Biochemist: What surface of the target does this binder cover?

Structural biologist: A mostly helical patch of the phage tail assembly chaperone protein (E, or 41 or 14), together with a short loop. The structures and binding effects we discuss are all computed, not observed.

Biochemist: The target sequence is MAFRLSKTRTFTATVHVGEESFVATFRALPDAQLSEFDAPGAETQKSFLRRVIAGLDGLLDDQDLPLGFSRELLEDLLDYSDLRVAMLGAYHTGFYRAKAGN

The starting minibinder, of 82 residues, is NKLKEAYKEVFEDFAKAFKEGKPSRSMIKFFINLFVDFFKEFFPDDYEEFIDAYYSFRKYLKDYGDKELLKEFEDLIDELLN

Computed backbone of the complex, before any changes:
């Protein structure tokens, strides 16, 4: 039985924002690509999230209707520093749990 | 402050991960950069809590055994304090 090496691996994680949450689909970057984002600062945070977010689910508009994933929606979320930090946390803890074999 | 709360929630999640297992080098690097970002935003608010967290994480990095990560953390914090 052969192992298929995919170019892109994904995982999902819940992004918690206070008492609310949404689900992000993340691309699991290989270690060689992580060095490009190894710096503090908001622009690095945004650049990383632009690279790794492949989907967003469970977001609602002000009428409680679902918002579909789009790059425009992602850019709107990235302007809010608390949402940016929450998404970063979800990536790294989700990636860590996947690597630990959970 | 919503931003401060977001940082603190991520720090709590990372603290659990650090206690339960051996986080990857990339997770530790992310935490270093996040800690620096938190420091830039809120220092000297909660000064005593920050200093306690700094020495606790510094001790963790020493025990982890990656001298480059420890130096990177200390250099970044030293730049902010000087």
């Amino acid at each position: 039985m052969a192992f298929r090496l995919s170019k892109t691996r994904t995982f999902t994680a819940t992004v918690h924002v206070g008492e609310e949450s949404f689900v992000a689909t993340f691309r699991a970057l290989p270690d060689a690509q992580l060095s490009e984002f190894d710096a503090p600062g908001a622009e690095t945070q945004k650049s990383f999230l632009r690279r790794v977010i492949a989907g967003l689910d469970g977001l609602l508009d002000d009428q409680d209707l679902p918002l579909g994933f789009s790059r425009e929606l992602l850019e709107d979320l990235l302007d809010y520093s608390d949402l940016r930090v929450a998404m970063l946390g979800a990536y790294h803890t989700g990636f860590y749990r996947a690597k630990a074999g959970n | 402050n919503k931003l401060k709360e977001a940082y603190k929630e991520v720090f709590e999640d990372f603290a659990k991960a650090f206690k339960e297992g051996k986080p990857s080098r990339s997770m530790i690097k992310f935490f270093i950069n996040l800690f620096v970002d938190f420091f830039k935003e809120f220092f000297p608010d909660d000064y005593e809590e920050f200093i306690d967290a700094y020495y606790s994480f510094r001790k963790y990095l020493k025990d982890y055994g990656d001298k480059e990560l420890l130096k990177e953390f200390e250099d970044l914090i030293d730049e902010l304090l000087n």

Each mutant is compared with the parent, the best design so far. What happens with Leu3Met, Lys22Arg, Leu34Asn and Asp37Glu in the binder?

Structural biologist: The set is predicted to be strongly deleterious, with no reliable binding geometry. In the parent, Leu3 on helix 1 rests against target Ser81 and Asp82, while Asp37 on helix 2 hydrogen-bonds to target Gln45 and the Gly41 backbone. Longer glutamate might overshoot those partners, and Leu34Asn puts a polar group near target Val85, but neither substitution is isolated.

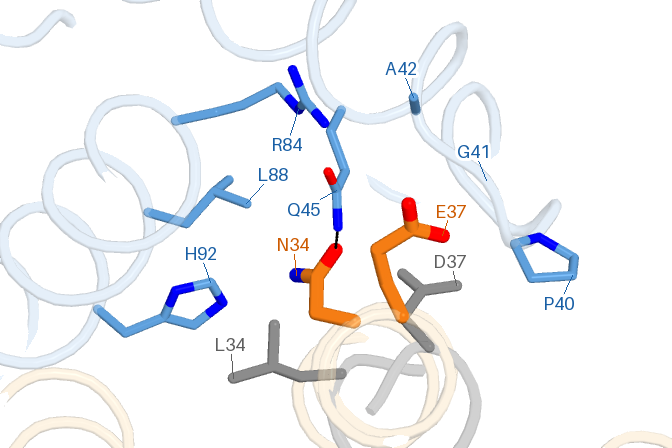
Asp37Glu and Leu34Asn near target Gly41, Gln45 and Leu88, with old side chains gray, new ones orange and target residues blue. Only one of the repeated predictions is pictured each time, with dashes for its possible hydrogen bonds; the text goes by what most predictions agree on, which may be fewer bonds.

Biochemist: What about Phe14Met, Ser24Thr, Ser26Gly and Phe30Tyr?

Structural biologist: The modelled interface deteriorates severely, and the binder's placement becomes uncertain. The parent's Phe14 lies against target His92 and Thr93, and its Phe30 against Leu88 and His92. Tyrosine may bury an unpaired hydroxyl there, and glycine may loosen helix 2.

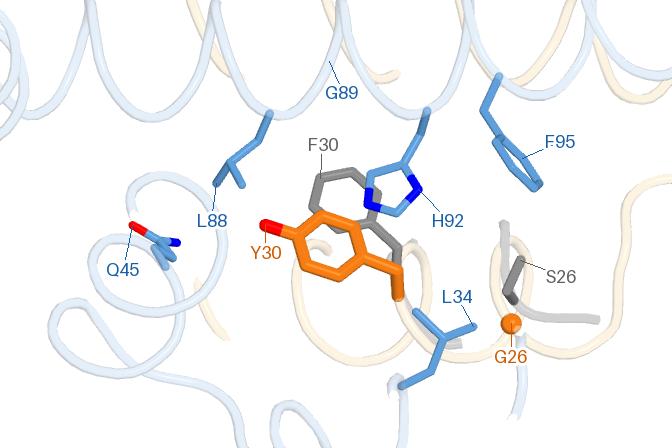
Phe30Tyr and Ser26Gly with target Leu34, Leu88 and His92.

Biochemist: And Ser26Pro?

Structural biologist: It is predicted to be beneficial, and this mutant becomes the parent. Serine only grazes target Leu34, whereas the proline ring packs against it, and proline is often comfortable near the start of a helix, as here. Some helix 1 packing is lost, but binder Tyr7 and Asp13 gain hydrogen bonds to target Gln45 and Thr93, and binder Phe30 reaches Phe48.

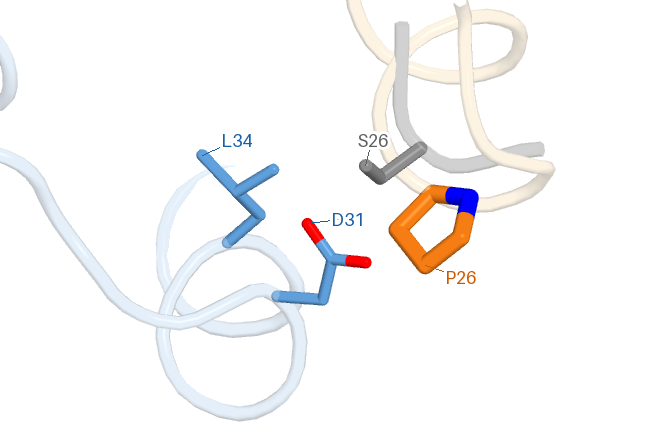
Ser26Pro beside target Asp31 and Leu34, with the old binder laid onto the new pose.

Biochemist: How do Asp13Ala, Phe14Leu and Gly21Glu fare?

Structural biologist: The modelled interaction gets stronger, so all three carry forward. On helix 1, Ala13 trades the hydrogen bond with target Thr93 for packing, and Leu14 touches target His92, where the parent's phenylalanine has no lasting contact. In the loop, Glu21 adds a salt bridge to target Lys99, and nearby Ser24 settles against target Asp31. The credit cannot be divided.

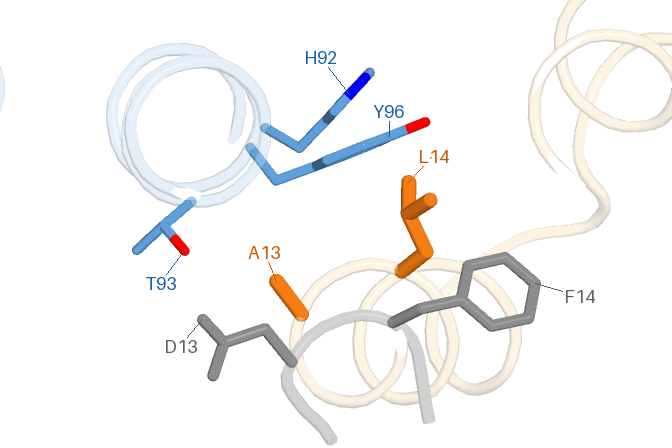
Asp13Ala and Phe14Leu facing target His92, Thr93 and Tyr96.

Biochemist: What comes of Leu3Ser, Val10His, Ser24Asn and Asp37Leu?

Structural biologist: They are predicted to be very harmful, leaving no dependable pose. Leucine cannot supply Asp37's hydrogen bonds to target Gly41 and Gln45. Polar groups also replace Leu3 and Val10, which cover target Val85 and Gly89, so several causes are plausible.

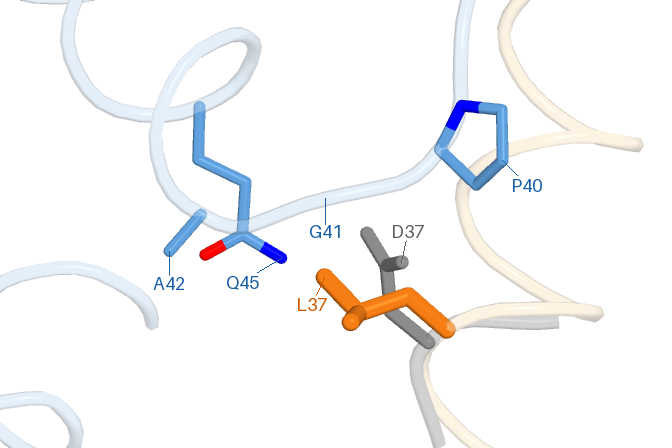
Asp37Leu near target Pro40, Gly41 and Gln45, with the mutant laid onto the parent's pose.

Biochemist: What does Glu72Lys do?

Structural biologist: It is predicted to be neutral, and the parent stays. Glu72 on helix 4 sits near the like charge of target Asp38, and lysine makes a salt bridge instead. Perhaps water screens the pair, or binder Lys29 already satisfies that aspartate.

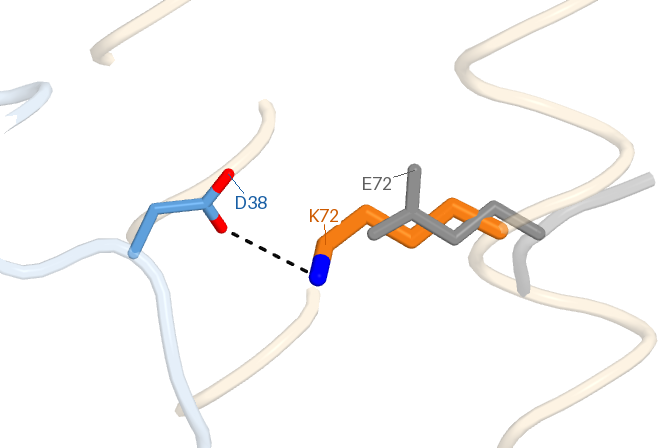
Glu72Lys beside target Asp38.

Biochemist: Take Leu3Asn, Tyr7Gln, Val10Trp and Val36Trp.

Structural biologist: The modelled interaction gets far weaker, with no trustworthy arrangement of the chains. The parent's Leu3 and Tyr7 cover target Val85, which amides would do poorly. Its valines fit against target Gly89 and Pro40, where tryptophans may be too bulky.

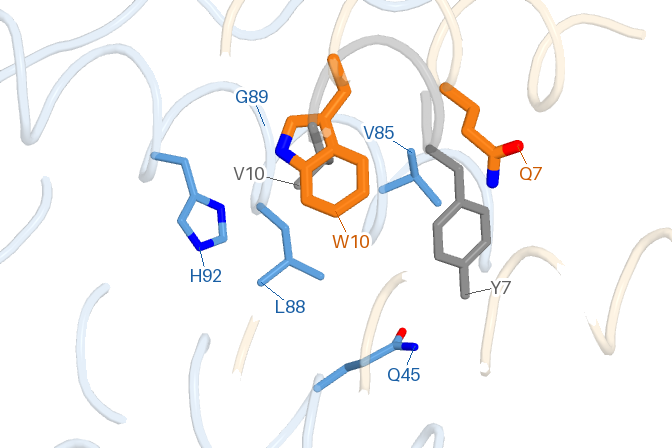
Val10Trp and Tyr7Gln near target Gln45, Val85 and Gly89.

Biochemist: And Lys2Leu, Leu3Ile, Ala13Val and Lys29Pro?

Structural biologist: This combination is predicted to be highly deleterious, and no convincing complex emerges. Lys29Pro removes a salt bridge to target Asp38 and puts proline deeper into helix 2 than Pro26, where it may distort the backbone. The others could disturb helix 1 against target Ser81, Asp82 and Thr93.

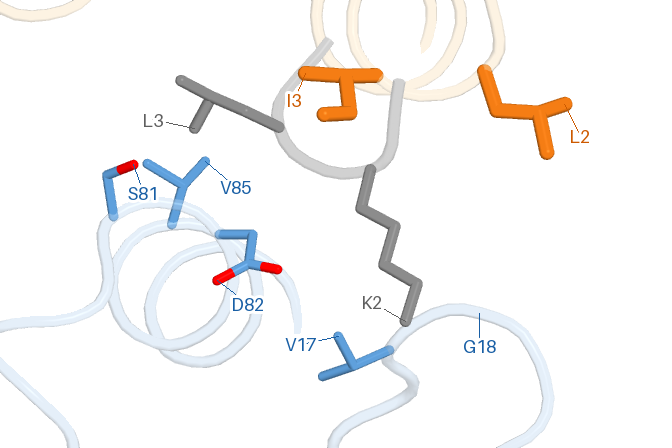
Leu3Ile and Lys2Leu near target Ser81, Asp82 and Val85, with the mutant laid onto the parent's pose.

Biochemist: What about Ser24Phe in the loop?

Structural biologist: The modelled interface deteriorates sharply. Serine hydrogen-bonds to target Asp31, while phenylalanine packs against target Phe95, Tyr96 and Lys99 instead. Binder Tyr7 also loses its bond to Gln45, and Leu14 slips from His92 to Thr93. The new aromatic packing apparently cannot repay those losses.

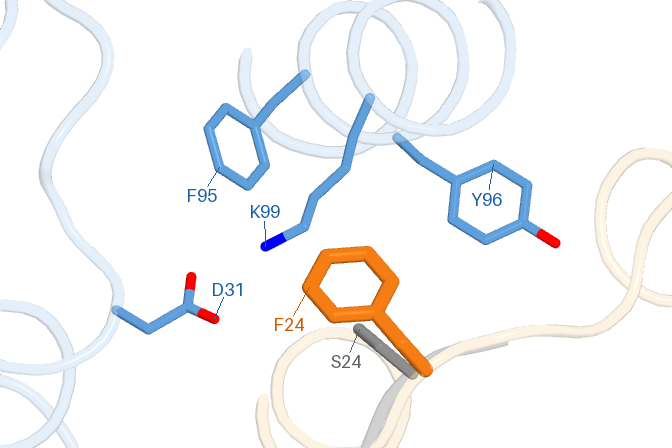
Ser24Phe with target Asp31, Phe95, Tyr96 and Lys99, the old binder laid onto the new pose.

Biochemist: How about Ala6Leu, Pro26Lys and Glu72Ser?

Structural biologist: Together they are predicted to be very harmful, and the binding mode is unresolved. The parent's Ala6 fits against target Val85 and Ala86, and its Pro26 against Asp31 and Leu34. Lysine might pair with Asp31, but it gives up the rigid ring, which is one possible cause.

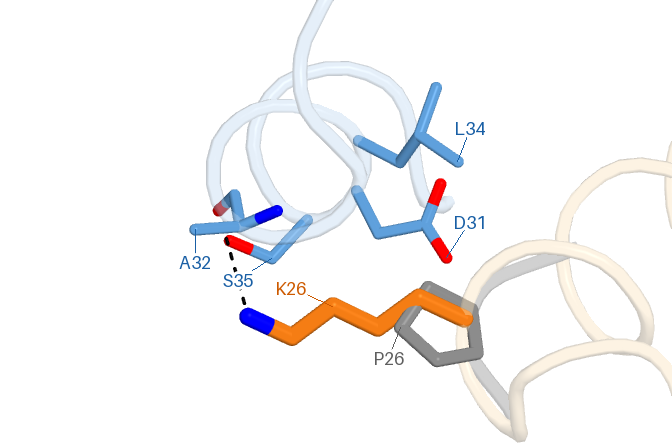
Pro26Lys near target Asp31 and Leu34.

Biochemist: What follows from Leu3Arg, Val10Leu and Val36Ile?

Structural biologist: The modelled interaction gets much weaker. Arg3 hydrogen-bonds to target Ser81 but leaves Val85, and Ile36 keeps target Pro40. Leu10 extends beyond target Gly89 to Leu88 and His92, yet binder Pro26 loses target Leu34 and Met27 loses His92. The larger side chain may be wedging the surfaces apart.

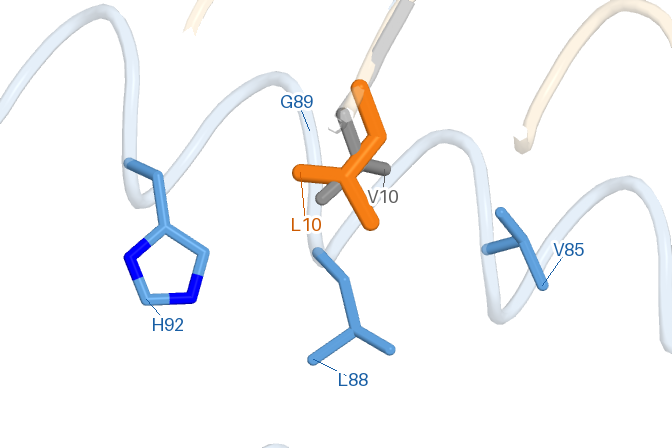
Val10Leu against target Leu88, Gly89 and His92.

Biochemist: And Ala6Ile?

Structural biologist: It is predicted to be deleterious. Isoleucine keeps alanine's contacts with target Val85 and Ala86 and adds Val17. However, binder Tyr7 loses its hydrogen bond to Gln45, and Glu21 its salt bridge to Lys99, suggesting that the branched side chain nudges helix 1.

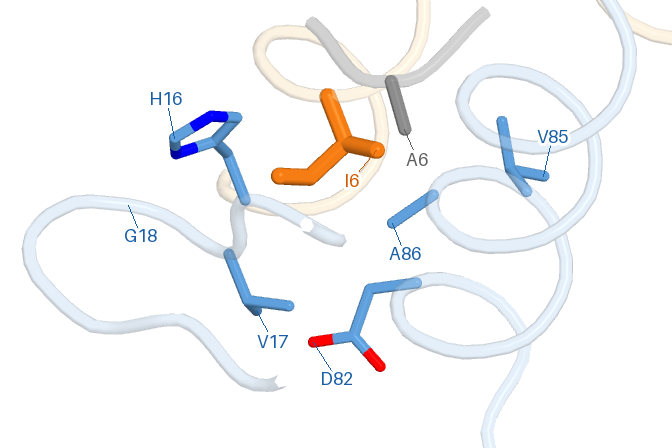
Ala6Ile with target Val17, Val85 and Ala86.

Biochemist: What about Ala6Arg?

Structural biologist: That is predicted to be strongly deleterious. Arginine leaves target Ala86 and lies along Asp82 and Val85 without forming a salt bridge. Binder Ser24 also loses its packing against Asp31. A charged group probably suits this largely nonpolar spot poorly.

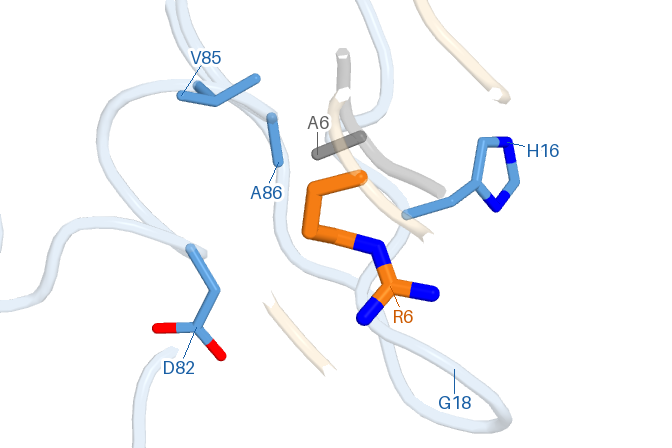
Ala6Arg near target Asp82, Val85 and Ala86.

Biochemist: How do Ala6Val, Met27Pro and Phe30Met behave?

Structural biologist: The modelled interface deteriorates. On helix 2, Pro27 exchanges target His92 for Tyr96, while Met30 keeps target Phe48 and His92 and adds Leu34. Val6 adds target Asp82, but the Gln45 bond to Tyr7 and the Lys99 bridge vanish, as with Ala6Ile. That hints at trouble from branching next to the backbone at position 6.

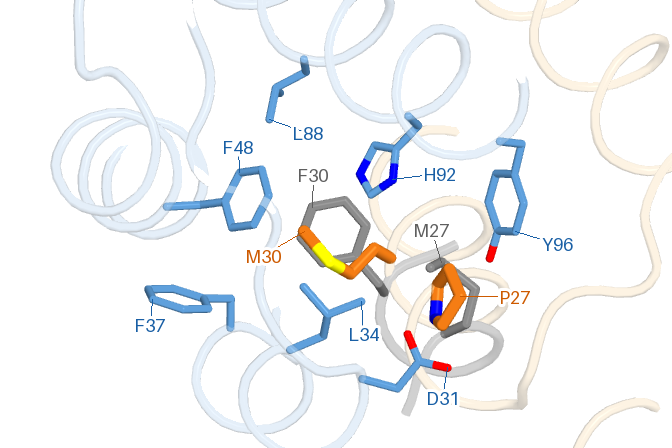
Phe30Met and Met27Pro with target Leu34, Phe48, His92 and Tyr96.

Biochemist: Consider Tyr7His, Glu21Lys, Pro26Ile and Met27Ala.

Structural biologist: The modelled interaction gets far weaker. His7 keeps target Val85 but misses Gln45, and Lys21 turns to target Tyr96, giving up the Lys99 salt bridge. Ile26 retains proline's partners, but Ala27 seems too short for target Leu34 and His92. Binder Ser24 also releases Asp31, so the losses are widespread.

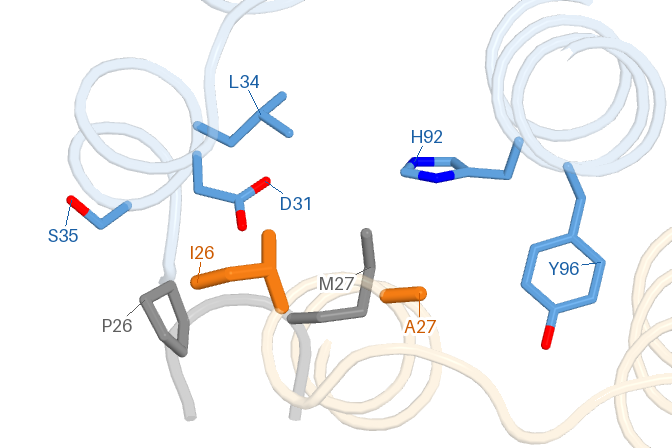
Pro26Ile and Met27Ala near target Asp31, Leu34 and His92.

Biochemist: What of Leu3Asn, Ala6Leu and Asn33Trp?

Structural biologist: They are predicted to be severely harmful, with no credible docking. The parent's Asn33, on helix 2, hydrogen-bonds to target Asp38 and nestles against Ala39 and Pro40, a fit tryptophan probably cannot copy. Leu3's nonpolar cover of target Val85 is removed too.

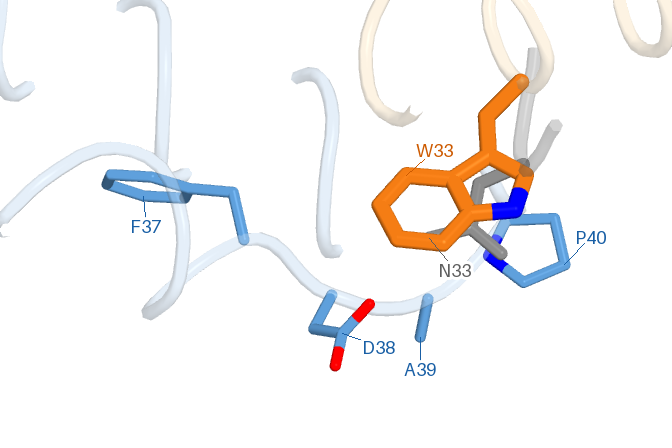
Asn33Trp beside target Asp38, Ala39 and Pro40.

Biochemist: And Ala6Leu, Leu14Phe and Val36Ile?

Structural biologist: These are predicted to be harmless, though no improvement, so the parent stays. Leu6 keeps target Val85 and Ala86 and adds Asp82, while Phe14 and Ile36 retain target His92 and Pro40. Position 6 can therefore take some bulk, at least in this company. Earlier setbacks involving Ala6Leu or Val36Ile may owe more to the accompanying substitutions.

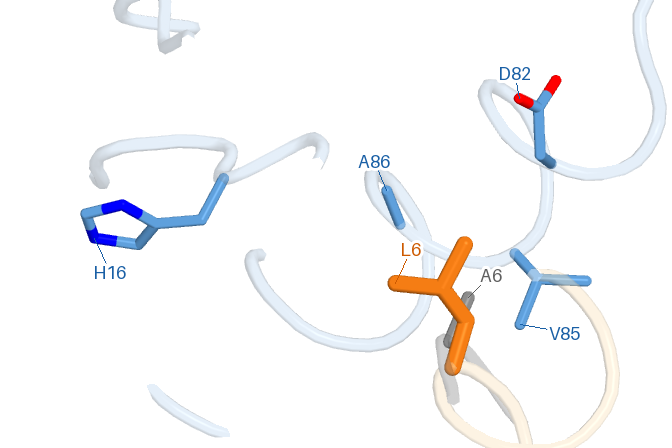
Ala6Leu against target Asp82, Val85 and Ala86.

Biochemist: What happens with Tyr7Gln, Ala13Phe and Glu21Asp?

Structural biologist: The modelled interface deteriorates greatly. Asp21 preserves the bridge to target Lys99, and Phe13 spreads from target Thr93 onto Tyr96 and Arg97. But Gln7 holds neither Gln45 nor Val85, the binder shifts, and its Leu3 leaves Ser81 and Val85. Losing the tyrosine, adding the bulky ring, or both could unseat helix 1.

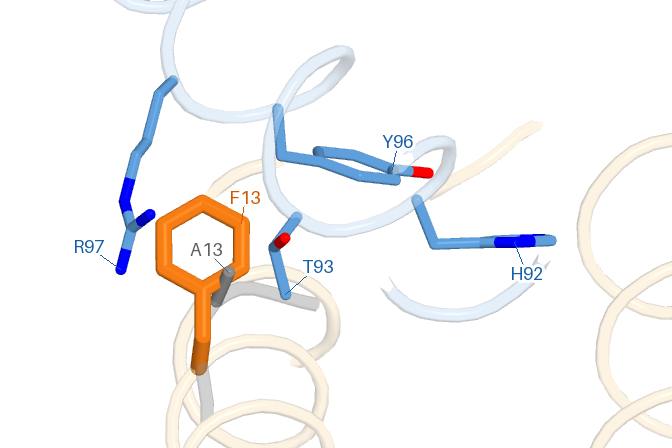
Ala13Phe with target Thr93, Tyr96 and Arg97, the old binder laid onto the new pose.

Biochemist: How about Phe30Met, Phe39Leu, Tyr55Lys and Glu72Lys?

Structural biologist: They are predicted to be helpful, and all are kept. Flexible Met30 adds target Leu34 to Phe48 and His92, and Lys72 replaces repulsion from target Asp38 with a salt bridge. Binder Phe18, Phe31 and Leu76 gain packing, while helix 1 sheds some elsewhere. Positions 39 and 55 have no persistent target contact before or after. Since Glu72Lys alone is neutral and Phe30Met also appears in a poorer mutant, the gain can only be assigned to the set.

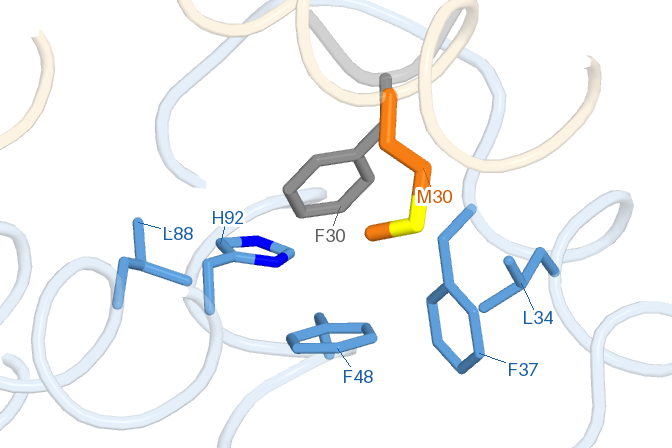
Phe30Met among target Leu34, Phe48 and His92.

Biochemist: Which design is best overall?

Structural biologist: That mutant, which combines Asp13Ala, Phe14Leu, Gly21Glu, Ser26Pro, Phe30Met, Phe39Leu, Tyr55Lys and Glu72Lys. It has a confidently modelled interface and is predicted to be far better than the starting design.

Its sequence is NKLKEAYKEVFEALAKAFKEEKPSRPMIKMFINLFVDFLKEFFPDDYEEFIDAYKSFRKYLKDYGDKELLKKFEDLIDELLN

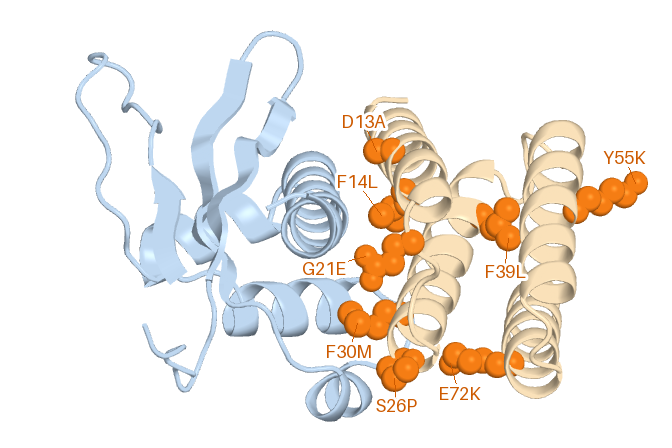
The whole final complex, with the target pale blue, the binder pale orange and side chains that differ from the start as orange spheres.

Biochemist: So what does this target want from a binder?

Structural biologist: The predictions favor a snug nonpolar center. Binder Leu3, Ala6 and Tyr7 cover target Val85, compact Val10 faces Gly89, and leucine or phenylalanine at 14 meets His92. Binder Pro26, Met27 and Met30 gather around target Leu34, while aromatic Phe18 and Phe31 meet Tyr96.

Around that center they favor matched polar partners: binder Ser24 for target Asp31, an acid at 21 for Lys99, Asn33 for Asp38, Tyr7 for Gln45, and Asp37 for both Gln45 and the Gly41 backbone. Lysine at 72 also complements Asp38, though it brings no gain alone.

They disfavor isoleucine or arginine at 6 and phenylalanine at 24. Less certainly, since these come only in combinations, they argue against polar residues at 3, replacing Tyr7, bulk at 10, 13 or 33, and proline at 29. Above all, they disfavor added packing that costs the surrounding hydrogen bonds and salt bridges.